# A minibinder against a C2H2-type domain-containing protein

The target was a C2H2-type domain-containing protein.

Target sequence: MSQSDIKKYQNKGIFFHLSKKEYERYKSLPPEQKKLIRAVIKALIYNPDLLSEADYLFKLMQSKTVSPYVCPLCLTPFSSSVSLKQHIRYTEHSKVCPVCGKEFRNTDSTLDHVCKKHNICVS

Starting binder sequence: MSEKLERLARFASLAASRYPEEFGGIETATKMFKALLKELGVSDEEIEENAKRFKELYEFFKSQ

A model of the two together, with the target as the first chain:
Amino acid sequence: MSQSDIKKYQNKGIFFHLSKKEYERYKSLPPEQKKLIRAVIKALIYNPDLLSEADYLFKLMQSKTVSPYVCPLCLTPFSSSVSLKQHIRYTEHSKVCPVCGKEFRNTDSTLDHVCKKHNICVS
Amino acid sequence: MSEKLERLARFASLAASRYPEEFGGIETATKMFKALLKELGVSDEEIEENAKRFKELYEFFKSQ
């Protein structure tokens, strides 16, 4: 054994300075709420875009109740695959990923990123 | 404040469904969410309604 198994179980910490008021409030929290705080911090470390992704996925779900043909960039539903493709072809979209906020050179590279990185593809 | 609770439920359910090692799975995460709502002063009746919605969103996000 060496190596990767040992590293899996080594814990590292980060430190935050708290005001006296914040420290006293934290100390008074039930253990369940202290666990929640730590879990949320770790979730955001893994995925700092978690809030915007939750909002995006919810809006996507709402649009898909109208039609399965939804533009991944503006979340507008369309009646057909043809009208969706025409919308993408003839409409200038933001060059910013609506899930993670990364900027791209053009609409096509933004769509490619959203499909490959976030698994939200034009059908 | 149902709109703020809705956004909180969406965030919490996505986080819990994506990181079950940190949140302990749906039942544990639901307990954490209910405890948070009680701390925020939400009534017991509304807590149960929001817990049900939390679980629905959890399963939705897990399937995505």

Nothing was measured in the laboratory: every structure here was predicted, and each effect was judged from the predicted interface.

## Helix 1 and its neighbours

The first mutant combined R10K, in binder helix 1, with F23V, in the loop after it. Its complex with the target was predicted to be less tightly bound than that of the template, meaning the best design so far, here the starting sequence. Neither design could be placed reliably on the target, so there were no contacts to explain the difference. Both changes were dropped.

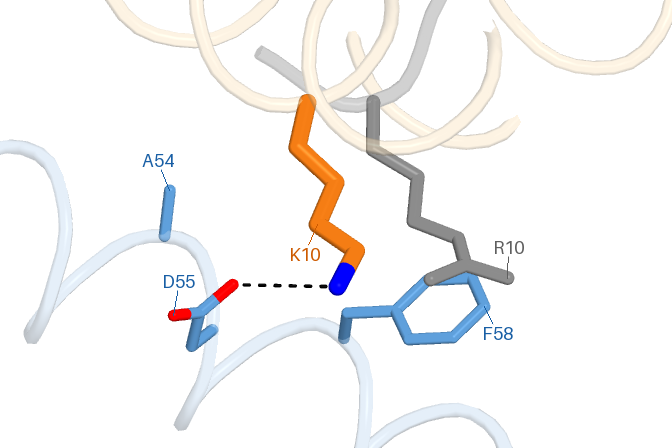
R10K is shown near target A54, D55 and F58, with the old side chain in gray, the new one in orange and the target's residues in blue. Each close-up shows one of several predicted models, with close polar atoms joined by dashes; the discussion ignores those that don't recur across predictions.

The next mutant paired R10L with T28E, in helix 2. The predicted effect on binding was strongly positive, and this became the template. The binder now had a well-defined position, with L10 resting against target L57, F58 and M61. Such a greasy patch plausibly suited leucine better than arginine, whose charge is costly to bury. Binder E28 formed a salt bridge with target K35, although it also lay near the like charge of target E32. Since the changes arrived together, neither could take sole credit.

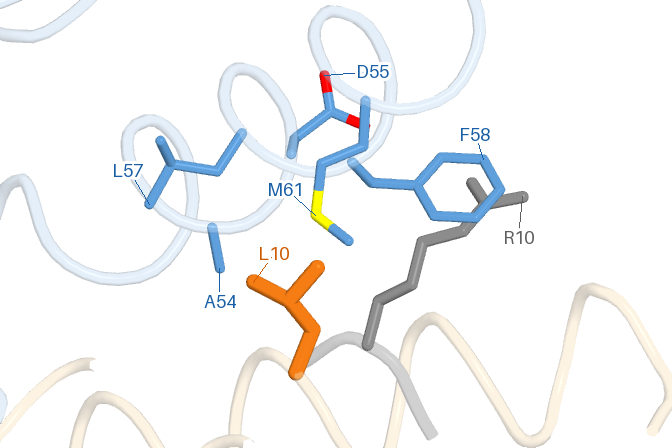
R10L is shown with target A54, D55, L57, F58 and M61.

When it came to L14V in helix 1 and A35L in helix 2, predicted binding got much worse. In the template, binder L14 had nestled among target L50, E53, A54 and L57, while binder A35 had touched target E32. The mutant had no dependable placement. The shorter valine may have left a gap, or the larger leucine may have crowded the acidic neighbour. Neither change was kept.

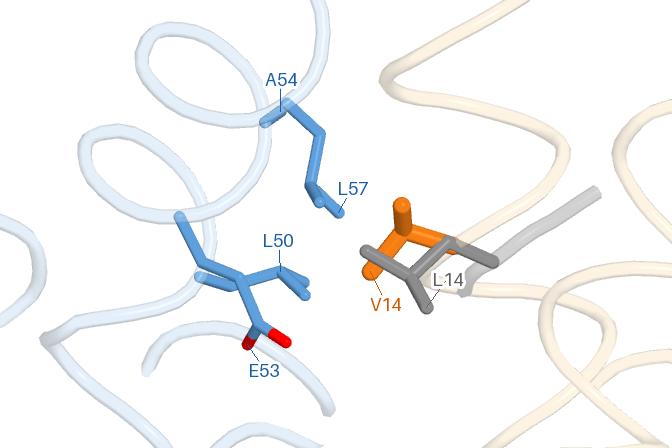
L14V is shown with target L50, E53, A54 and L57.

## The loop and the charged edges

Introducing Y19L alone, in the loop after helix 1, gave far looser binding in the prediction. Binder Y19 had lain against target A43 and Y46, and with leucine the model no longer settled on a binding mode. A ring offers a broad surface to another tyrosine, and this template may have depended on that contact. Y19 stayed.

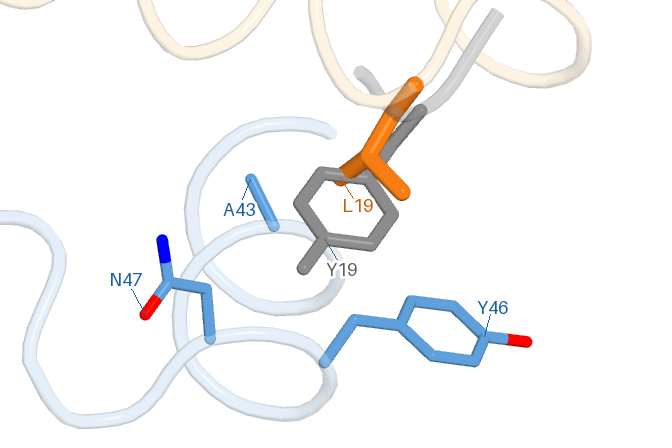
Y19L is shown with target A43, Y46 and N47.

For the mutant carrying R18H in helix 1 and M32S in helix 2, the computed result was a large loss relative to the template. Binder R18 had made a salt bridge with target E53, and binder M32 had leaned on target K35 and L36. Histidine is shorter than arginine and mostly uncharged, while serine offers little of methionine's nonpolar surface. Either could explain why the complex became ill-defined, and both were discarded.

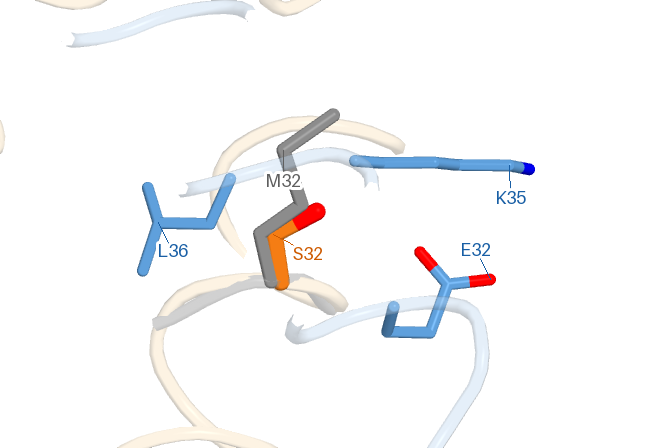
M32S is shown with target E32, K35 and L36, with the mutant superimposed on the earlier design's pose.

Applied together, R18A and the helix 2 change E39R were predicted to be highly detrimental to binding. The template had salt bridges from binder R18 to target E53 and from binder E39 to target R25. Alanine could not maintain the first, and arginine replaced the second's attraction with potential repulsion. No reliable complex emerged, which suggested that at least one pairing mattered. The template stood.

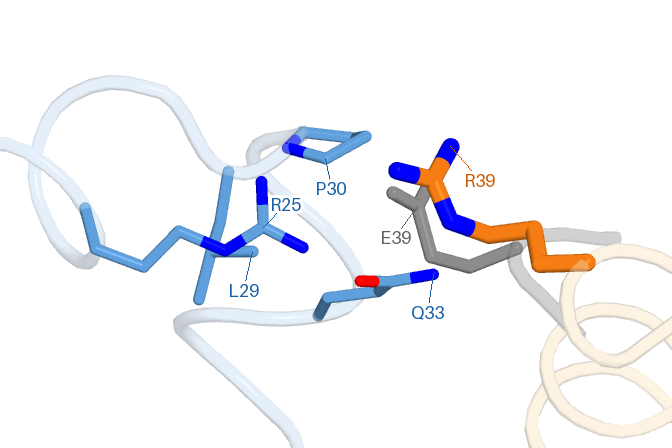
E39R is shown with target R25, L29, P30 and Q33.

## Around helices 1 and 3

The mutant with L10V and the helix 3 change F60Y was predicted to bind more tightly than the template, and replaced it. Where leucine had reached target L57, F58 and M61, valine sat against target A54 and F58. Binder L57, in helix 3, picked up a contact with target M61. The smaller side chain may have let the two helices share this patch more comfortably. Position 60 made no lasting target contact as either residue, but an indirect contribution could not be excluded.

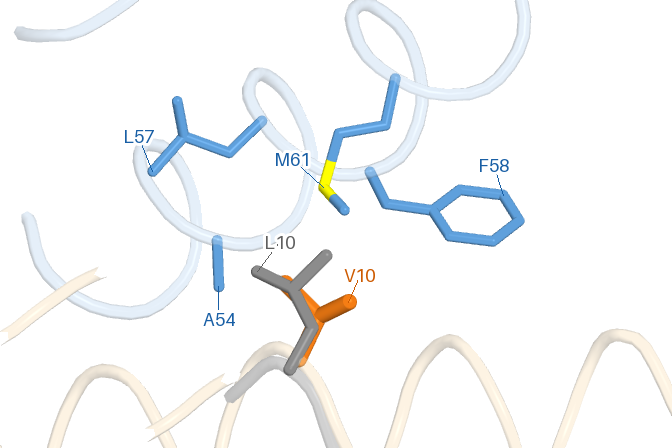
L10V is shown with target A54, L57, F58 and M61.

Y19L was then combined with K55E, in helix 3, and the predicted effect on binding was strongly negative. Binder L19 still touched target A43 and Y46 and added K42, while position 55 remained out of steady contact. The surroundings shifted: binder A15, P20 and F23 gained contacts with target L50, Y46 and K42, respectively. However, binder F11 lost target V40, and binder E22 lost both its packing and its salt bridge with target K42. Those losses may have outweighed the new contacts, though which change caused them was unclear. Neither was retained.

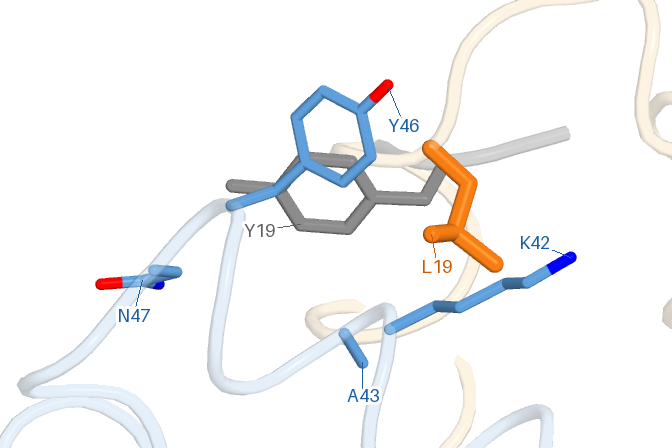
Y19L is shown with target K42, A43, Y46 and N47.

With K62M, near the end of helix 3, predicted binding stayed about where it was. Neither lysine nor methionine engaged the target consistently, so the extra nonpolar character apparently had nothing to work on. The template kept K62.

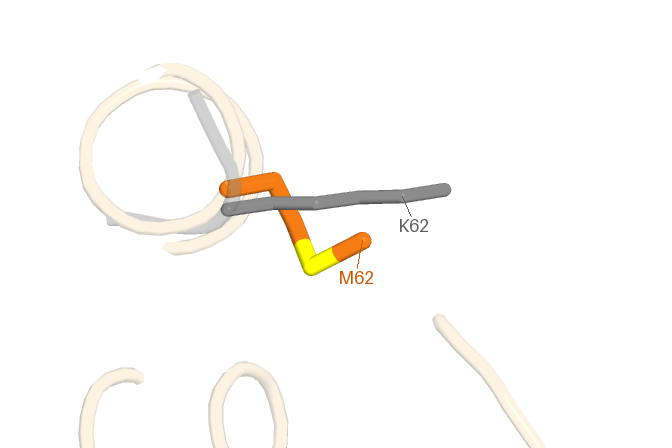
K62M is shown with no target residue close enough to be drawn.

Introducing F11W in helix 1 led to looser predicted binding. Binder F11 had fitted among target V40, L50, L51 and A54. Tryptophan kept the others but lost L50, and neighbouring binder V10 lost its contact with target A54. A new backbone hydrogen bond from binder A35 to target Q33 did not compensate. The pocket seemed to suit phenylalanine's size, with the larger ring disturbing the packing beside it, and F11 was retained.

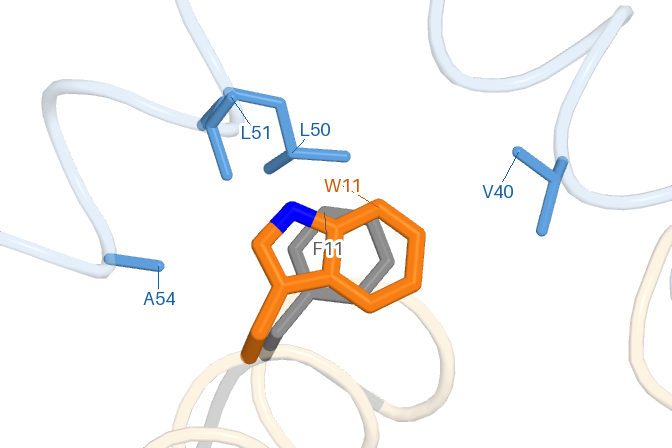
F11W is shown with target V40, L50, L51 and A54.

The helix 3 mutant with L57R and F61Y showed a predicted loss of binding relative to the template. Binder L57 had rested on target M61, which arginine only grazed. Binder F61 had covered target L57 and M61, whereas tyrosine kept only the leucine. Although binder E6 gained a contact with M61, the more polar pair probably covered this hydrophobic edge less well. Both changes were set aside.

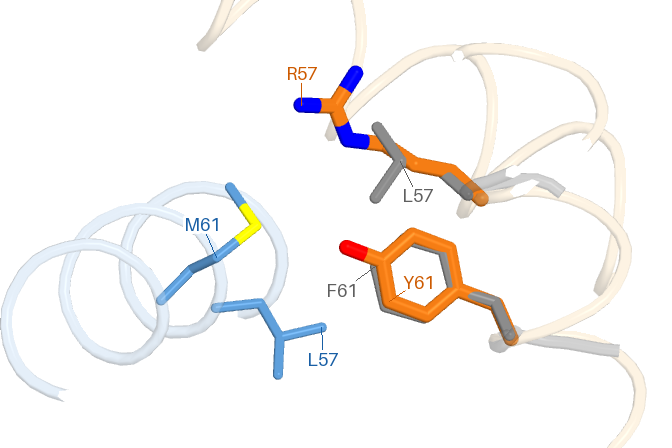
Binder changes L57R and F61Y are shown with target L57 and M61.

## Where helices 1 and 2 meet the target

V10K and M32F together were predicted to be very damaging to binding. Binder V10 had contacted target A54 and F58, and binder M32 had contacted target K35 and L36, but the mutant could not be positioned with any certainty. Lysine returned a positive charge to a nonpolar site, while phenylalanine put a rigid ring in place of a flexible chain. Either might have been responsible, and the template was unchanged.

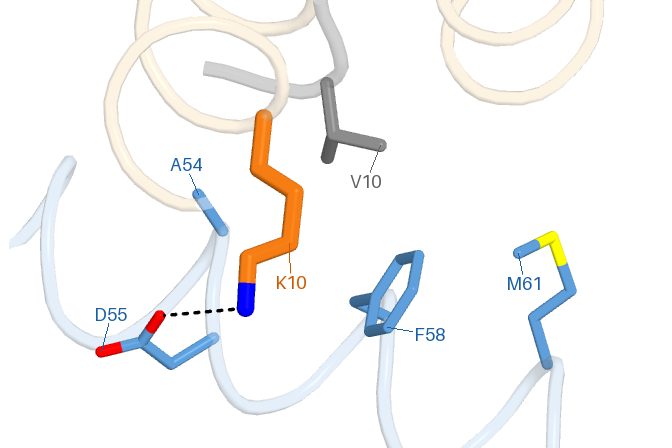
V10K is shown with target A54, D55, F58 and M61.

The complex with the helix 1 mutant A12I was predicted to be tighter than the template's. Alanine had made no steady target contact, whereas isoleucine reached target L36, a residue also touched by binder M32. The longer side chain probably filled spare room and buried more nonpolar surface. Because this change came alone, the gain could be assigned to it, and the mutant became the template.

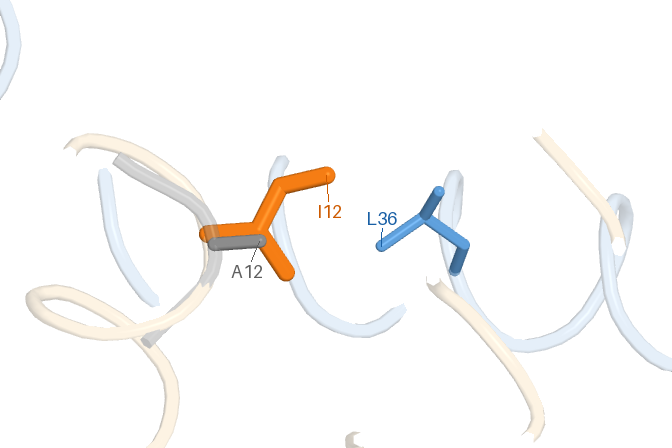
A12I is shown with target L36.

The predicted effect of K31Y and M32I, both in helix 2, was negative. Binder K31 had lain against target E32, and tyrosine kept that contact and added a hydrogen bond. Isoleucine, like methionine, touched target K35 and L36. Binder E28 even moved clear of target E32 and regained a salt bridge with K35, which the template by then lacked. Against this, binder L36 lost contact with target L36. That lost packing may have counted for more than the polar gains, but the contacts gave no clear explanation. Neither change was adopted.

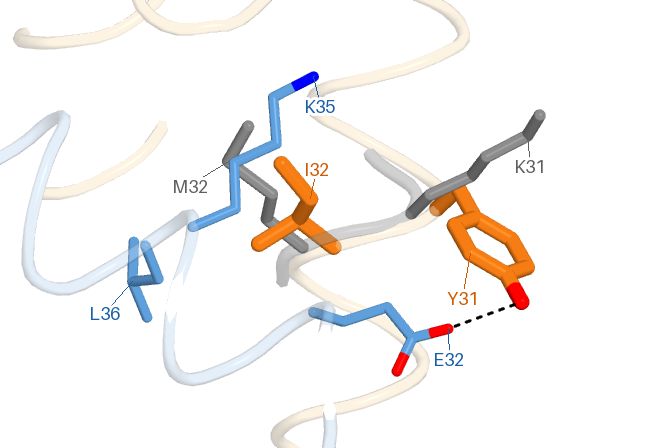
K31Y and M32I are shown with target E32, K35 and L36.

## The loop and the interface rim

When Y19L was made on the template containing I12, predicted binding was essentially unchanged. Tyrosine had contacted target A43, Y46 and N47, while leucine contacted K42, A43 and Y46, and binder E22 lost its contact with Y46. The same change had been very costly in an earlier template, so the need for tyrosine evidently depended on context. Better anchoring elsewhere, perhaps through I12, may have made the loop more forgiving. With no gain on offer, Y19 remained.

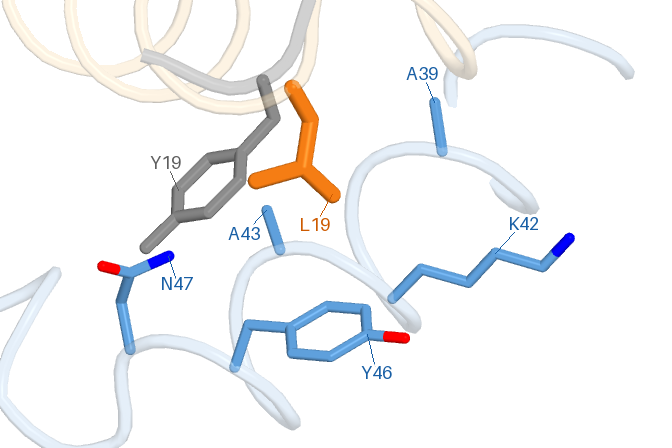
Y19L is shown with target A39, K42, A43, Y46 and N47.

Introducing N50A in helix 3 left predicted binding steady. Position 50 had no persistent target contact before or after, so removing its amide presumably cost the interface nothing. The change was not carried forward.

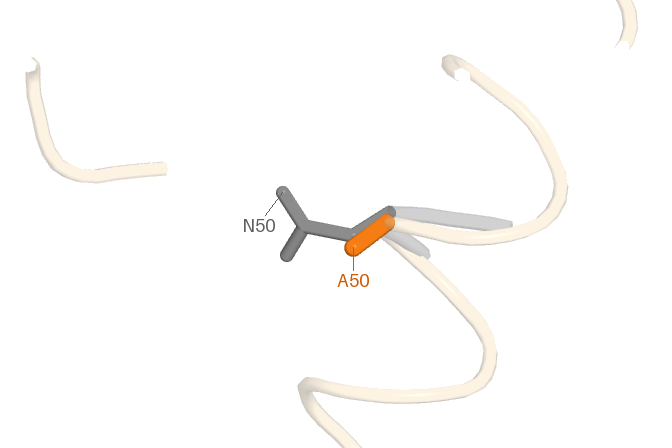
N50A is shown with no target residue near enough to appear.

For S17A, in helix 1, combined with Y19L, the computed result was near parity with the template. Neither serine nor alanine at position 17 held on to the target. Binder L19 again traded target N47 for K42, and binder E22 again lost target Y46. The match with Y19L alone suggested that S17A contributed little, and the template stayed.

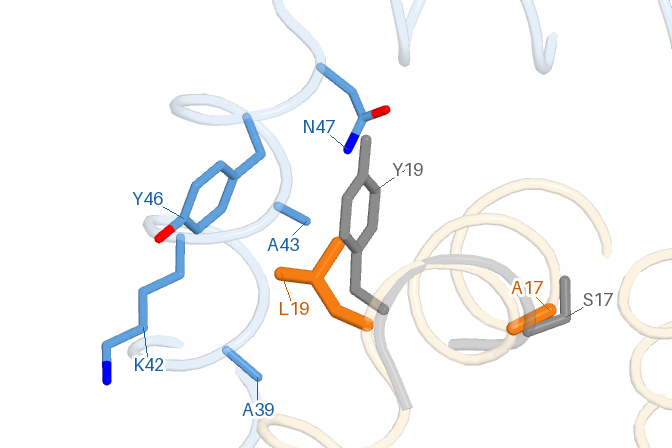
S17A and Y19L are shown with target A39, K42, A43, Y46 and N47.

Applied to this binder, the loop change E22D together with E39W was predicted to be detrimental to binding. Aspartate preserved the salt bridge with target K42 and the contact with A39, but no longer reached Y46. Tryptophan still touched target Q33 but gave up glutamate's salt bridge with R25. Elsewhere, binder F11 gained target L44, and binder E28 drew away from target E32. Since the contact between E22 and Y46 had been lost before without harm, the missing salt bridge was the likelier cause, though this was not isolated. Both changes were dropped.

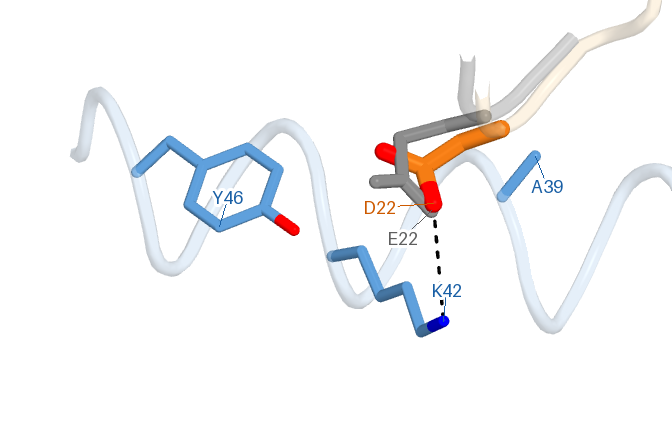
E22D is shown with target A39, K42 and Y46.

## What the target wants from a binder

The best design was the template that arose with A12I, differing from the start by R10V, A12I, T28E and F60Y. It had a confidently modelled interface and was predicted to bind far better than the starting design.

Final binder sequence: MSEKLERLAVFISLAASRYPEEFGGIEEATKMFKALLKELGVSDEEIEENAKRFKELYEYFKSQ

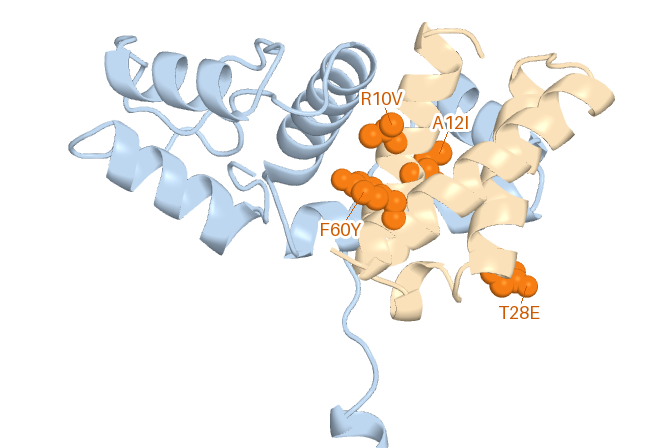
The whole final complex is shown with the target in pale blue, the binder in pale orange and the side chains that differ from the start as orange spheres.

The predictions favored a closely fitted hydrophobic face on binder helix 1. That meant a compact nonpolar residue at position 10 against target A54 and F58, phenylalanine at 11 among target V40, L50, L51 and A54, and isoleucine at 12 against target L36. The favored design also kept leucine at 14, flexible methionine at 32 beside target K35 and L36, and nonpolar residues at 57 and 61 over target M61 and L57, although these were only changed in pairs. In the loop, tyrosine at 19 was the safer choice against target A43 and Y46, with leucine tolerated only in the best template.

Around that core, the predictions favored complementary charges: binder R18 with target E53, E22 with target K42, and E39 with target R25. Binder R7 also paired with target D55, but was never varied. The predictions argued against an oversized ring at position 11, charged residues at 10 or 57, and removing or reversing the charges at 18 and 39, with only the first of these shown by a single change. Changes at positions 17, 50 and 62, which made no steady contact with the target, offered no predicted advantage.